Q: What surface does this antibody Fv cover on its target, a DUF2835 family protein from Succinimonas?

Target: MANNILTFSVSLSAEEVLAMYRGDIRRVMVITDNGLRVDINAQHFMNFTTRQGIHGRFRIVLDSNNKLVRMEKIG

Starting design: VH: QVQLQQPGAELVQPGTSVRLSCKASGYTITNYFLHWVKQRPGQGLEWIGEILPLFDYINYNEKFKTKATLTVDKSSSTAYMQLSSLTSEDSAVYYCTRRDFAYFGLDYWGQGTLVTVSA VL: DIQMTQSPASLSASVGETVTITCRASGNVGYYLAWYQQKQGKSPQLLVYNNEDLADGVPSRFSGSESGTQYSLKINSLQPEDFGSYYCQHHVGGRLTFGSGTKLELK

Computed backbone of the complex, before any changes:
Amino acid sequence: MANNILTFSVSLSAEEVLAMYRGDIRRVMVITDNGLRVDINAQHFMNFTTRQGIHGRFRIVLDSNNKLVRMEKIG
Amino acid sequence: QVQLQQPGAELVQPGTSVRLSCKASGYTITNYFLHWVKQRPGQGLEWIGEILPLFDYINYNEKFKTKATLTVDKSSSTAYMQLSSLTSEDSAVYYCTRRDFAYFGLDYWGQGTLVTVSA
Amino acid sequence: DIQMTQSPASLSASVGETVTITCRASGNVGYYLAWYQQKQGKSPQLLVYNNEDLADGVPSRFSGSESGTQYSLKINSLQPEDFGSYYCQHHVGGRLTFGSGTKLELK
């Protein structure tokens, strides 16, 4: 199974994360380290929530249909 | 194995206050919205409010802003709703219920507490 | 304020029939509409979330759909356990509103 691995930084404020919890923000657009624009369902970020929002470096694994298989916080 | 445990009944006097409890188990209470819902006998569901402890966020239905007070004790994993200045209009079943962070539906419900405001 | 109009208020039907319950929003609202079943004397149970997605363990005879501001719950081939009350619920902008309910009774 051929998977694509992408990395990126995210900085979402507490206010933005609250909006995600409320359903006002459904998707998060990120720009990967290699310059791709990837639109990710906000639900995948919710396990990384802190009181200060979501800040860090992330890795996603996509399948051959560009469907997100998993997301990991790497820094 | 998510569970929300509520006492079955409370008998209270008019003009007093009552504090209803909702003990959460099987998940981390701080990271999920917990909602309260009122249902009078033979009637529909009425949303009271929500609490998200992670951000100290509380949001009330305007109708209930002066009636209900929502809190969470994180150390005991227990949510509370205090109802003040009780009248016969407050006699109802009160549910606590959780919203899954991945879905925008109320996925687990307590069994409800029947509050009876007696003369 | 966004209002939800749920219809019909009550419905009599026989086992094996197909029924549809509707919920209409007064304006541009629902990113997330849910449907609940409540049997007499029990807590509500989630049937459908995100307009059309079945909750775990819900039989496939239930389906949700949307068209504009109108949302529908369809129950194919009613079973004895399907009788009870049904509620829609929307969630938008930090506001959560239930429909007035539909009581589904055995004819």
């Amino acid at each position: 199974m051929a998977n694509n691995i992408l990395t990126f930084s995210v900085s979402l404020s507490a206010e933005e994360v609250l909006a995600m919890y409320r359903g006002d923000i459904r998707r998060v657009m990120v720009i990967t380290d290699n310059g791709l624009r990837v639109d990710i369902n906000a639900q995948h970020f919710m396990n990384f929530t802190t009181r200060q929002g979501i800040h860090g470096r992330f890795r996603i694994v996509l399948d051959s249909n560009n469907k997100l298989v998993r997301m990991e916080k790497i820094g | 194995q998510v569970q929300l445990q509520q006492p079955g009944a409370e008998l209270v006097q008019p003009g007093t206050s009552v504090r209803l409890s909702c003990k959460a188990s099987g998940y981390t209470i701080t990271n999920y919205f917990l909602h309260w819902v009122k249902q009078r006998p033979g009637q529909g569901l009425e949303w009271i409010g929500e609490i998200l402890p992670l951000f100290d966020y509380i949001n009330y239905n305007e109708k209930f802003k002066t009636k209900a007070t929502l809190t969470v004790d994180k150390s005991s994993s227990t949510a509370y709703m205090q109802l003040s200045s009780l009248t016969s209009e407050d006699s109802a079943v009160y549910y606590c219920t959780r919203r899954d962070f991945a879905y925008f539906g109320l996925d687990y419900w307590g069994q409800g507490t029947l509050v009876t405001v007696s003369a | 304020d966004i209002q939800m109009t749920q219809s019909p208020a009550s419905l009599s039907a026989s086992v094996g029939e197909t029924v549809t319950i509707t919920c209409r929003a007064s304006g541009n609202v629902g990113y997330y509409l849910a449907w609940y079943q409540q049997k007499q004397g029990k807590s509500p149970q989630l049937l459908v979330y995100n307009n059309e997605d079945l909750a775990d363990g819900v039989p496939s005879r239930f389906s949700g759909s949307e068209s504009g501001t109108q949302y529908s719950l369809k129950i194919n081939s009613l079973q004895p356990e399907d009788f009870g009350s049904y509620y829609c619920q929307h969630h938008v902008g930090g506001r959560l509103t239930f429909g007035s309910g539909t009581k589904l009774e055995l004819k």

A: It covers a helical patch and neighbouring loops, where the target's Ala14, Val17, Leu18, Tyr21 and Met46 offer a largely hydrophobic surface alongside Arg22, Arg26, Thr49 and Arg51. VH makes most of the contacts, while VL lies near the target's Gly23 and Arg26. Numbering is sequential along each chain, not by an antibody scheme. Every structure and change in binding here is predicted, not measured.

Q: What does VH F55Q/F101Q do?

A: It is expected to hurt. VH Phe55 rests against the target's Ala14, Val17, Leu18, Tyr21, Thr49 and Arg51, and VH Phe101 against its Tyr21, Met46 and Asn47. The variant cannot be placed reliably. Polar glutamines probably replace that packing poorly, though neither mutation is isolated.

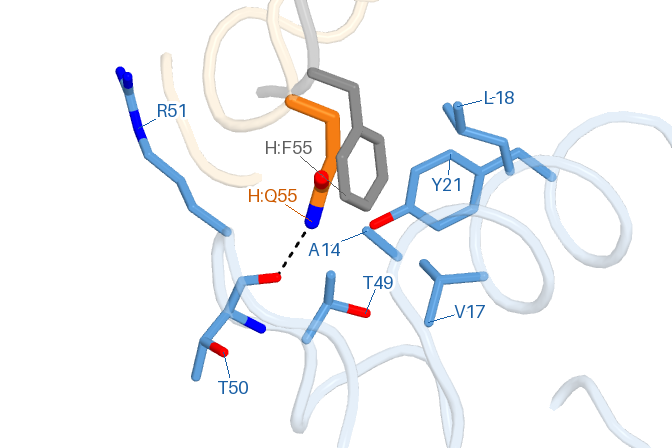
VH F55Q is shown near the target's Leu18, Tyr21 and Arg51, with the old side chain gray, the new one orange and target residues blue. Only one of the repeated predictions is pictured each time, with dashes for its possible hydrogen bonds; the text follows the consensus of the predictions, so the two can differ.

Q: How about VH L54R with VL Y32M?

A: This pair is also expected to hurt, and its binding position is uncertain. VH Leu54 touches the target's Thr49 and makes a backbone hydrogen bond to Arg51, which might repel an incoming arginine. VL Tyr32 lies against the target's Gly23 and Arg26, making a hydrogen bond to the latter that methionine is unlikely to replace.

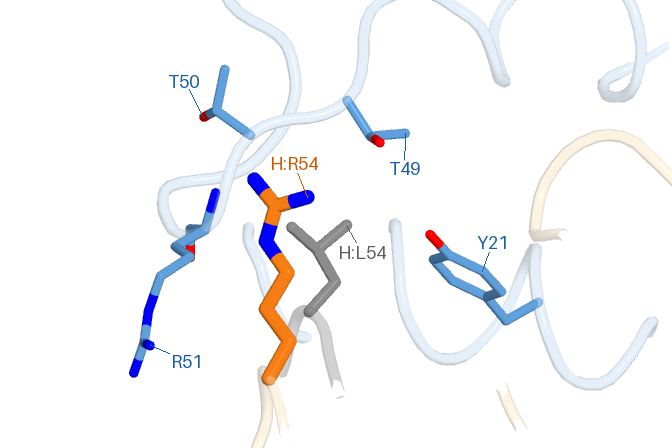
VH L54R is shown beside the target's Thr49, Thr50 and Arg51.

Q: And VH N31Q/F104R?

A: It is expected to help, and becomes the working design. VH Gln31 keeps the backbone hydrogen bond to the target's Tyr21 and adds a bond to Thr49, plausibly through its longer reach, while VH Phe55 loses contact with that threonine. VH Arg104 gives up phenylalanine's packing on the target's Gly23 and finds no stable partner. Either mutation could be responsible.

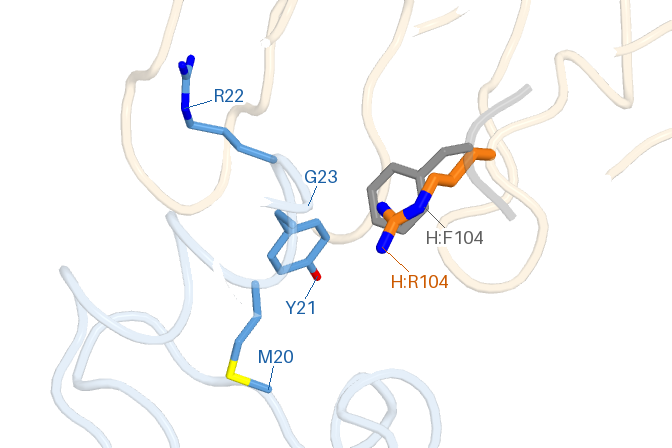
VH F104R is shown with the target's Tyr21, Arg22 and Gly23.

Q: What happens with VH F55L?

A: The mutation is expected to hurt. Leucine still reaches the target's Leu18 and Arg51 but loses Ala14, Val17 and Tyr21. Hydrogen bonds from VH Gln31 to target Thr49 and from VH Tyr57 to target Arg22 also disappear. In this setting, the smaller side chain seems to fill the patch less well.

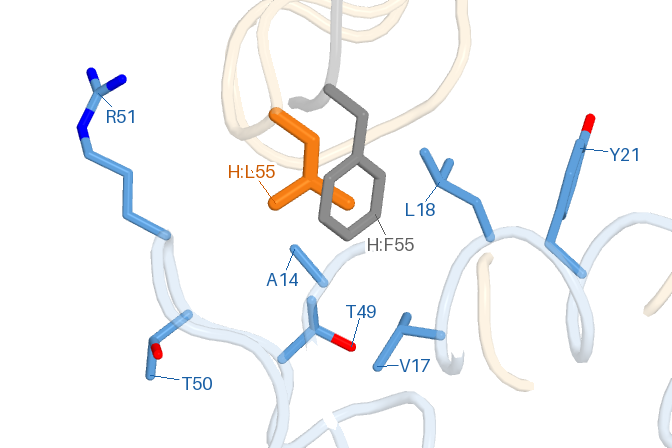
VH F55L is shown with the target's Ala14, Val17, Leu18 and Tyr21.

Q: What about VH F55L/F101Y?

A: Together they are expected to hurt. VH Tyr101 keeps the target's Tyr21 and Met46 and adds Gln43, but VH Leu55 holds only its Leu18, and the same hydrogen bonds vanish. Tyrosine apparently does not make up for leucine here.

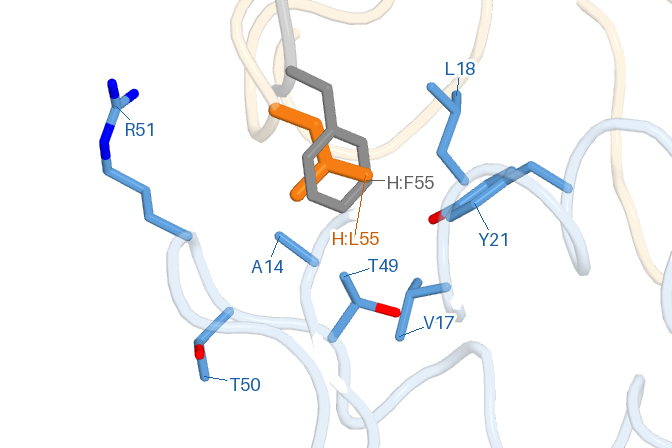
VH F55L is shown near the target's Leu18, Thr49 and Arg51.

Q: How does VH F55R/R104G fare?

A: It is expected to hurt badly, and no dependable pose emerges. Arginine puts a charge where VH Phe55 meets hydrophobic residues and the target's Arg51, a likely mismatch. VH Arg104 has no lasting contact to lose, but glycine could loosen its loop.

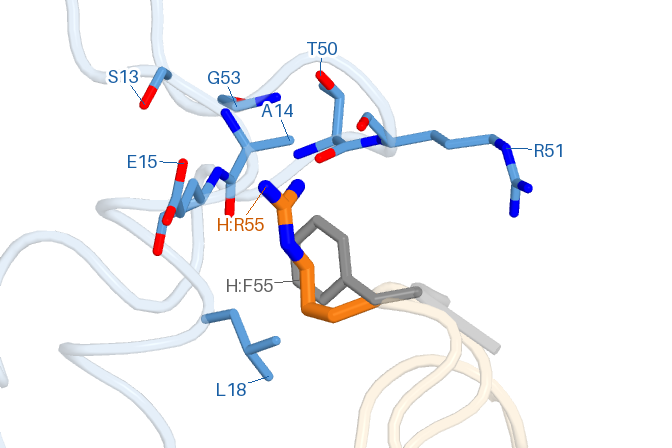
VH F55R is overlaid on the earlier design's pose, near the target's Ala14, Leu18 and Arg51.

Q: What of VH L52M/R99L?

A: These mutations are expected to hurt. Both original residues engage the target's Tyr21, VH Leu52 by packing and VH Arg99 by a hydrogen bond to its backbone. Leucine's side chain cannot make that bond, but the variant's placement is too uncertain to establish a cause.

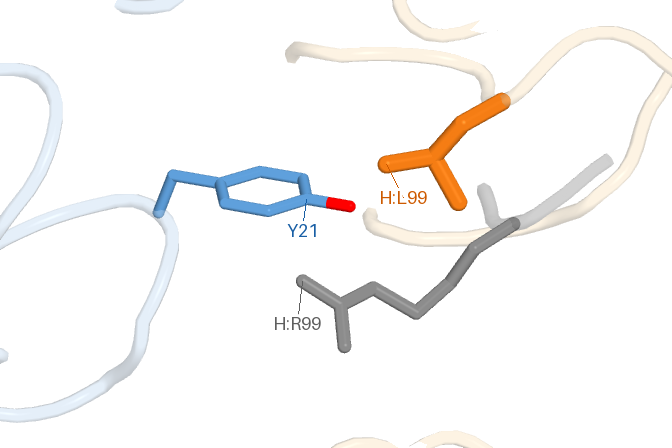
VH R99L is shown with the target's Tyr21.

Q: And VH Y57K/R99M?

A: That variant is expected to hurt. VH Lys57 loses tyrosine's packing on the target's Leu18 and Arg22 and its bond to Arg22, while VH Met99 only grazes target Tyr21. The binder shifts: VH Glu50 gains a bond to that tyrosine, and VH Phe55 and Phe101 reach target Thr49. However, VH Gln31 loses its hydrogen bonds and VH Phe55 leaves target Tyr21, apparently a poor trade.

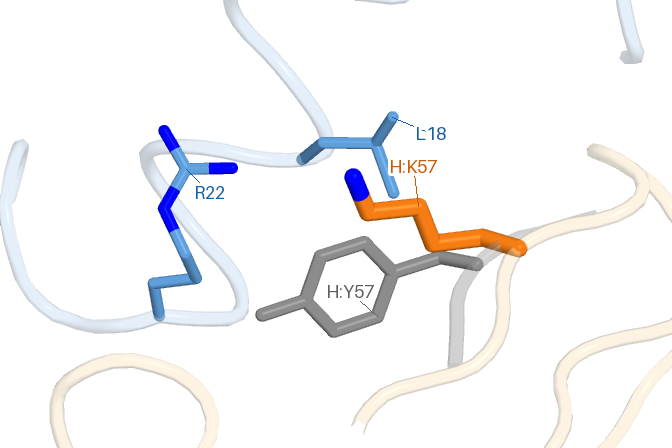
VH Y57K is shown beside the target's Leu18 and Arg22.

Q: What does VH F55Y do?

A: It is expected to hurt. Only a hydroxyl is added, yet the complex can no longer be modelled with confidence. The patch around the target's Ala14, Val17 and Leu18 may lack room or a polar partner for it.

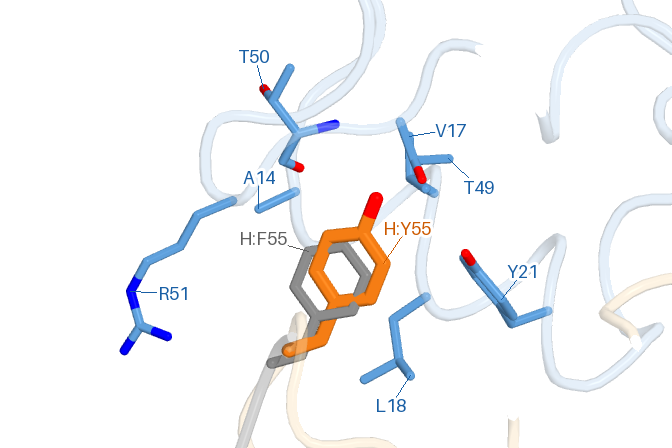
VH F55Y is overlaid on the earlier design's pose, near the target's Ala14, Val17 and Leu18.

Q: How about VH L54V?

A: This is expected to help, and joins the working design. Valine keeps the target's Thr49 and Thr50 but gives up both packing and a backbone bond with Arg51. VH Phe55 regains target Thr49, and VH Gln31 trades a bond to that threonine for one to the backbone of target Met46. The shorter side chain may let its neighbours settle better.

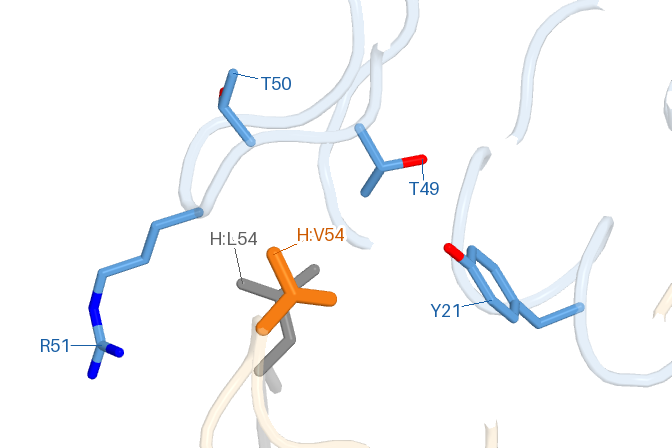
VH L54V is shown with the target's Thr49, Thr50 and Arg51.

Q: And VH R104W?

A: It is expected to make little difference, so arginine stays. Tryptophan lies against the target's Tyr21, Arg22 and Gly23, which arginine merely brushes. The contacts do not explain why this extra packing brings no gain.

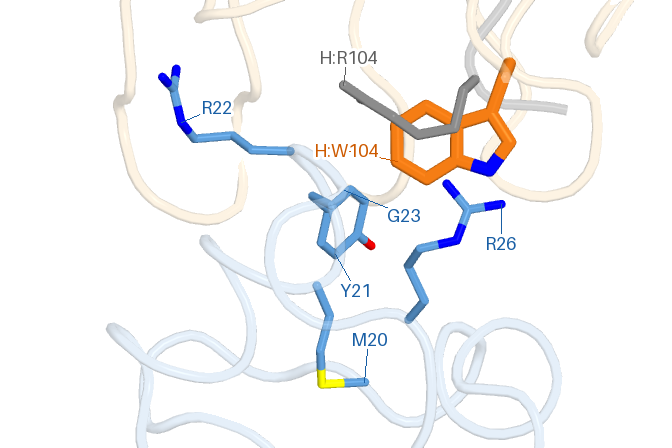
VH R104W is shown near the target's Tyr21, Arg22 and Gly23.

Q: What happens with VH F55W/F101I?

A: The pair is expected to hurt, and the binder sits differently. VH Trp55 keeps the target's Val17, Leu18 and Thr49 but loses Ala14 and Arg51. VH Ile101 meets target Thr49, Thr50 and Arg51, whereas phenylalanine covers Met20, Tyr21, Ala42, Gln43 and Met46. Both replacements are hydrophobic, suggesting that shape matters too.

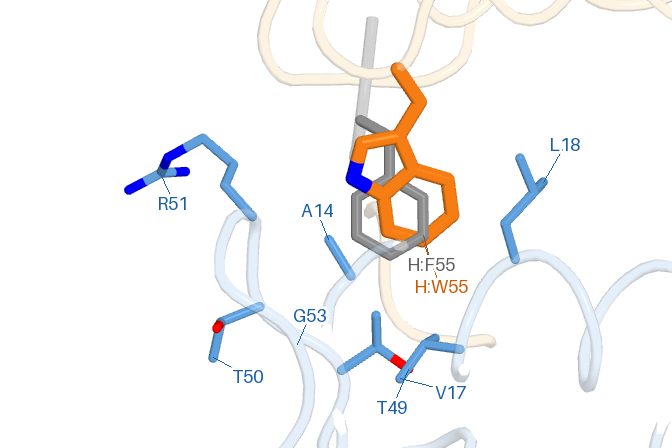
VH F55W is shown with the target's Val17, Leu18 and Thr49.

Q: What about VH Q31N/Y32H?

A: Binding is expected to stay about the same, and neither mutation is kept. VH Asn31 retains the bond to target Tyr21 but switches from the backbones of Met46 and Thr49 to that of Asn47. VH His32 loses tyrosine's contact with target Met46. VH Phe101 trades target Met20, Ala42 and Gln43 for Asn47, while VH Tyr103 gains target Gly23 and a bond to the Ile25 backbone. Gains and losses may cancel.

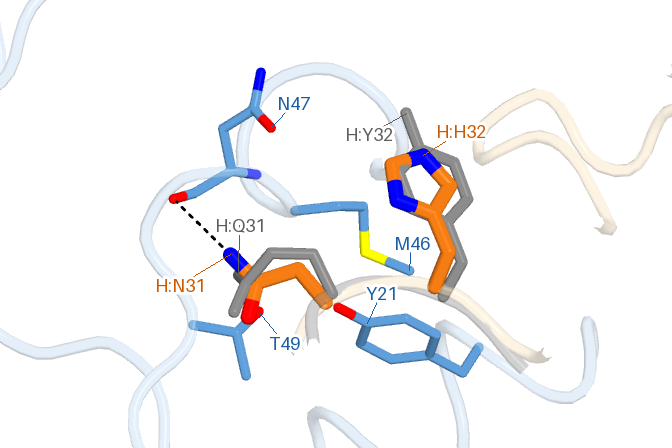
VH Q31N/Y32H is shown with the target's Tyr21, Met46, Asn47 and Thr49.

Q: How does VH F55L with VL L96P fare?

A: It is expected to help, and both mutations enter the working design. VH Leu55 keeps the target's Leu18, Thr49 and Arg51 but loses Ala14 and Val17. VH Phe101 exchanges target Met20 and Ala42 for Asn47, and VL Tyr32 gains a hydrogen bond to target Asp24. Neither residue at VL 96 touches the target steadily. Since F55L is unfavourable earlier, its effect may depend on VH Val54 or on proline reshaping the VL loop, or proline may supply the gain itself.

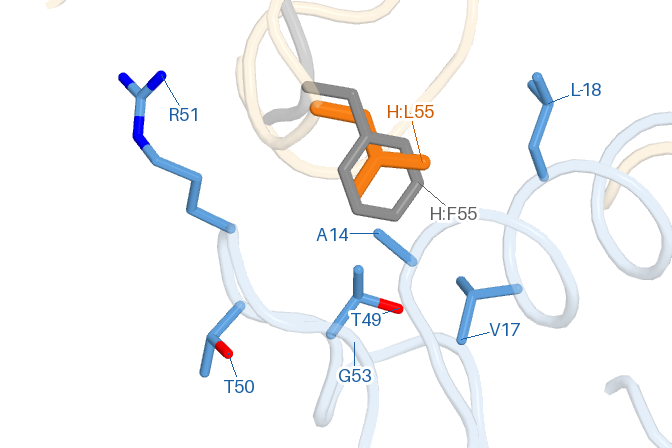
VH F55L is shown beside the target's Leu18, Thr49 and Arg51.

Q: And VH D100S?

A: It is expected to hurt. Neither side chain has a stable target partner, yet VH Gln31 loses its bond to the target's Thr49 backbone, VH Phe101 leaves target Asn47, and VL Tyr31 loses its backbone bond to target Arg26. Aspartate may support the shape of CDR-H3.

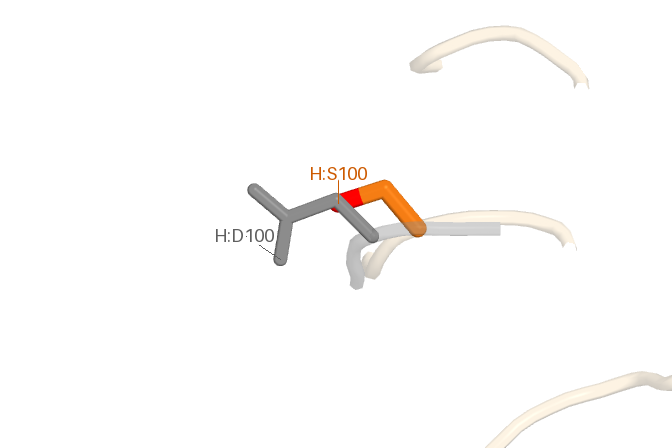
VH D100S is shown with no target residue close enough to draw.

Q: Which design is best overall?

A: The one carrying VH N31Q/L54V/F55L/F104R and VL L96P. It is predicted to bind far better than the start, with moderate confidence in its interface.

Its sequence is: VH: QVQLQQPGAELVQPGTSVRLSCKASGYTITQYFLHWVKQRPGQGLEWIGEILPVLDYINYNEKFKTKATLTVDKSSSTAYMQLSSLTSEDSAVYYCTRRDFAYRGLDYWGQGTLVTVSA VL: DIQMTQSPASLSASVGETVTITCRASGNVGYYLAWYQQKQGKSPQLLVYNNEDLADGVPSRFSGSESGTQYSLKINSLQPEDFGSYYCQHHVGGRPTFGSGTKLELK

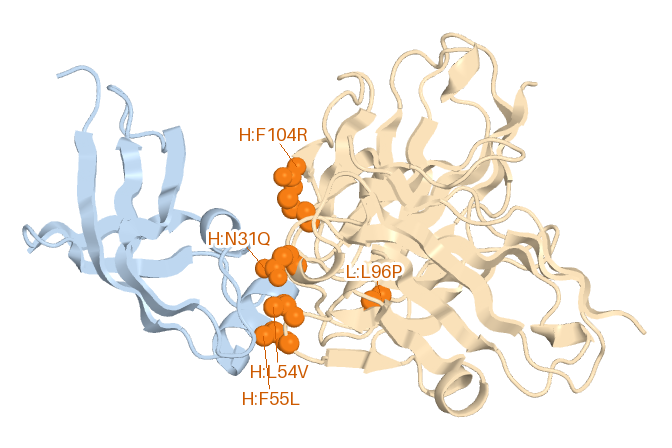
The final complex is shown with the target pale blue, the binder pale orange and side chains that differ from the start as orange spheres.

Q: What does this target want from a binder?

A: The predictions favour hydrophobic cover over its Leu18 and Tyr21, supplied by VH Phe33, Leu52, Leu55 and Tyr57. VH 55 suits phenylalanine or, depending on context, leucine. Compact VH Val54 suits the target's Thr49 and Thr50, and aromatic VH Phe101 its Gln43, Met46 and Asn47.

Polar partners surround this core. VH Gln31 bonds to target Tyr21 and Thr49, VH Asp56 forms a salt bridge with target Arg51, VH Tyr57 bonds to target Arg22, and VL Tyr31, Tyr32 and Asn50 engage the target loop from Gly23 to Arg26.

The predictions discourage polar, charged or oversized residues at VH 55, and positive charges at VH 54 or 57, although most of that evidence comes from paired mutations. Extra bulk at VH 104 earns nothing. They also favour keeping VH Arg99 and Asp100, even though the aspartate makes no steady contact with the target.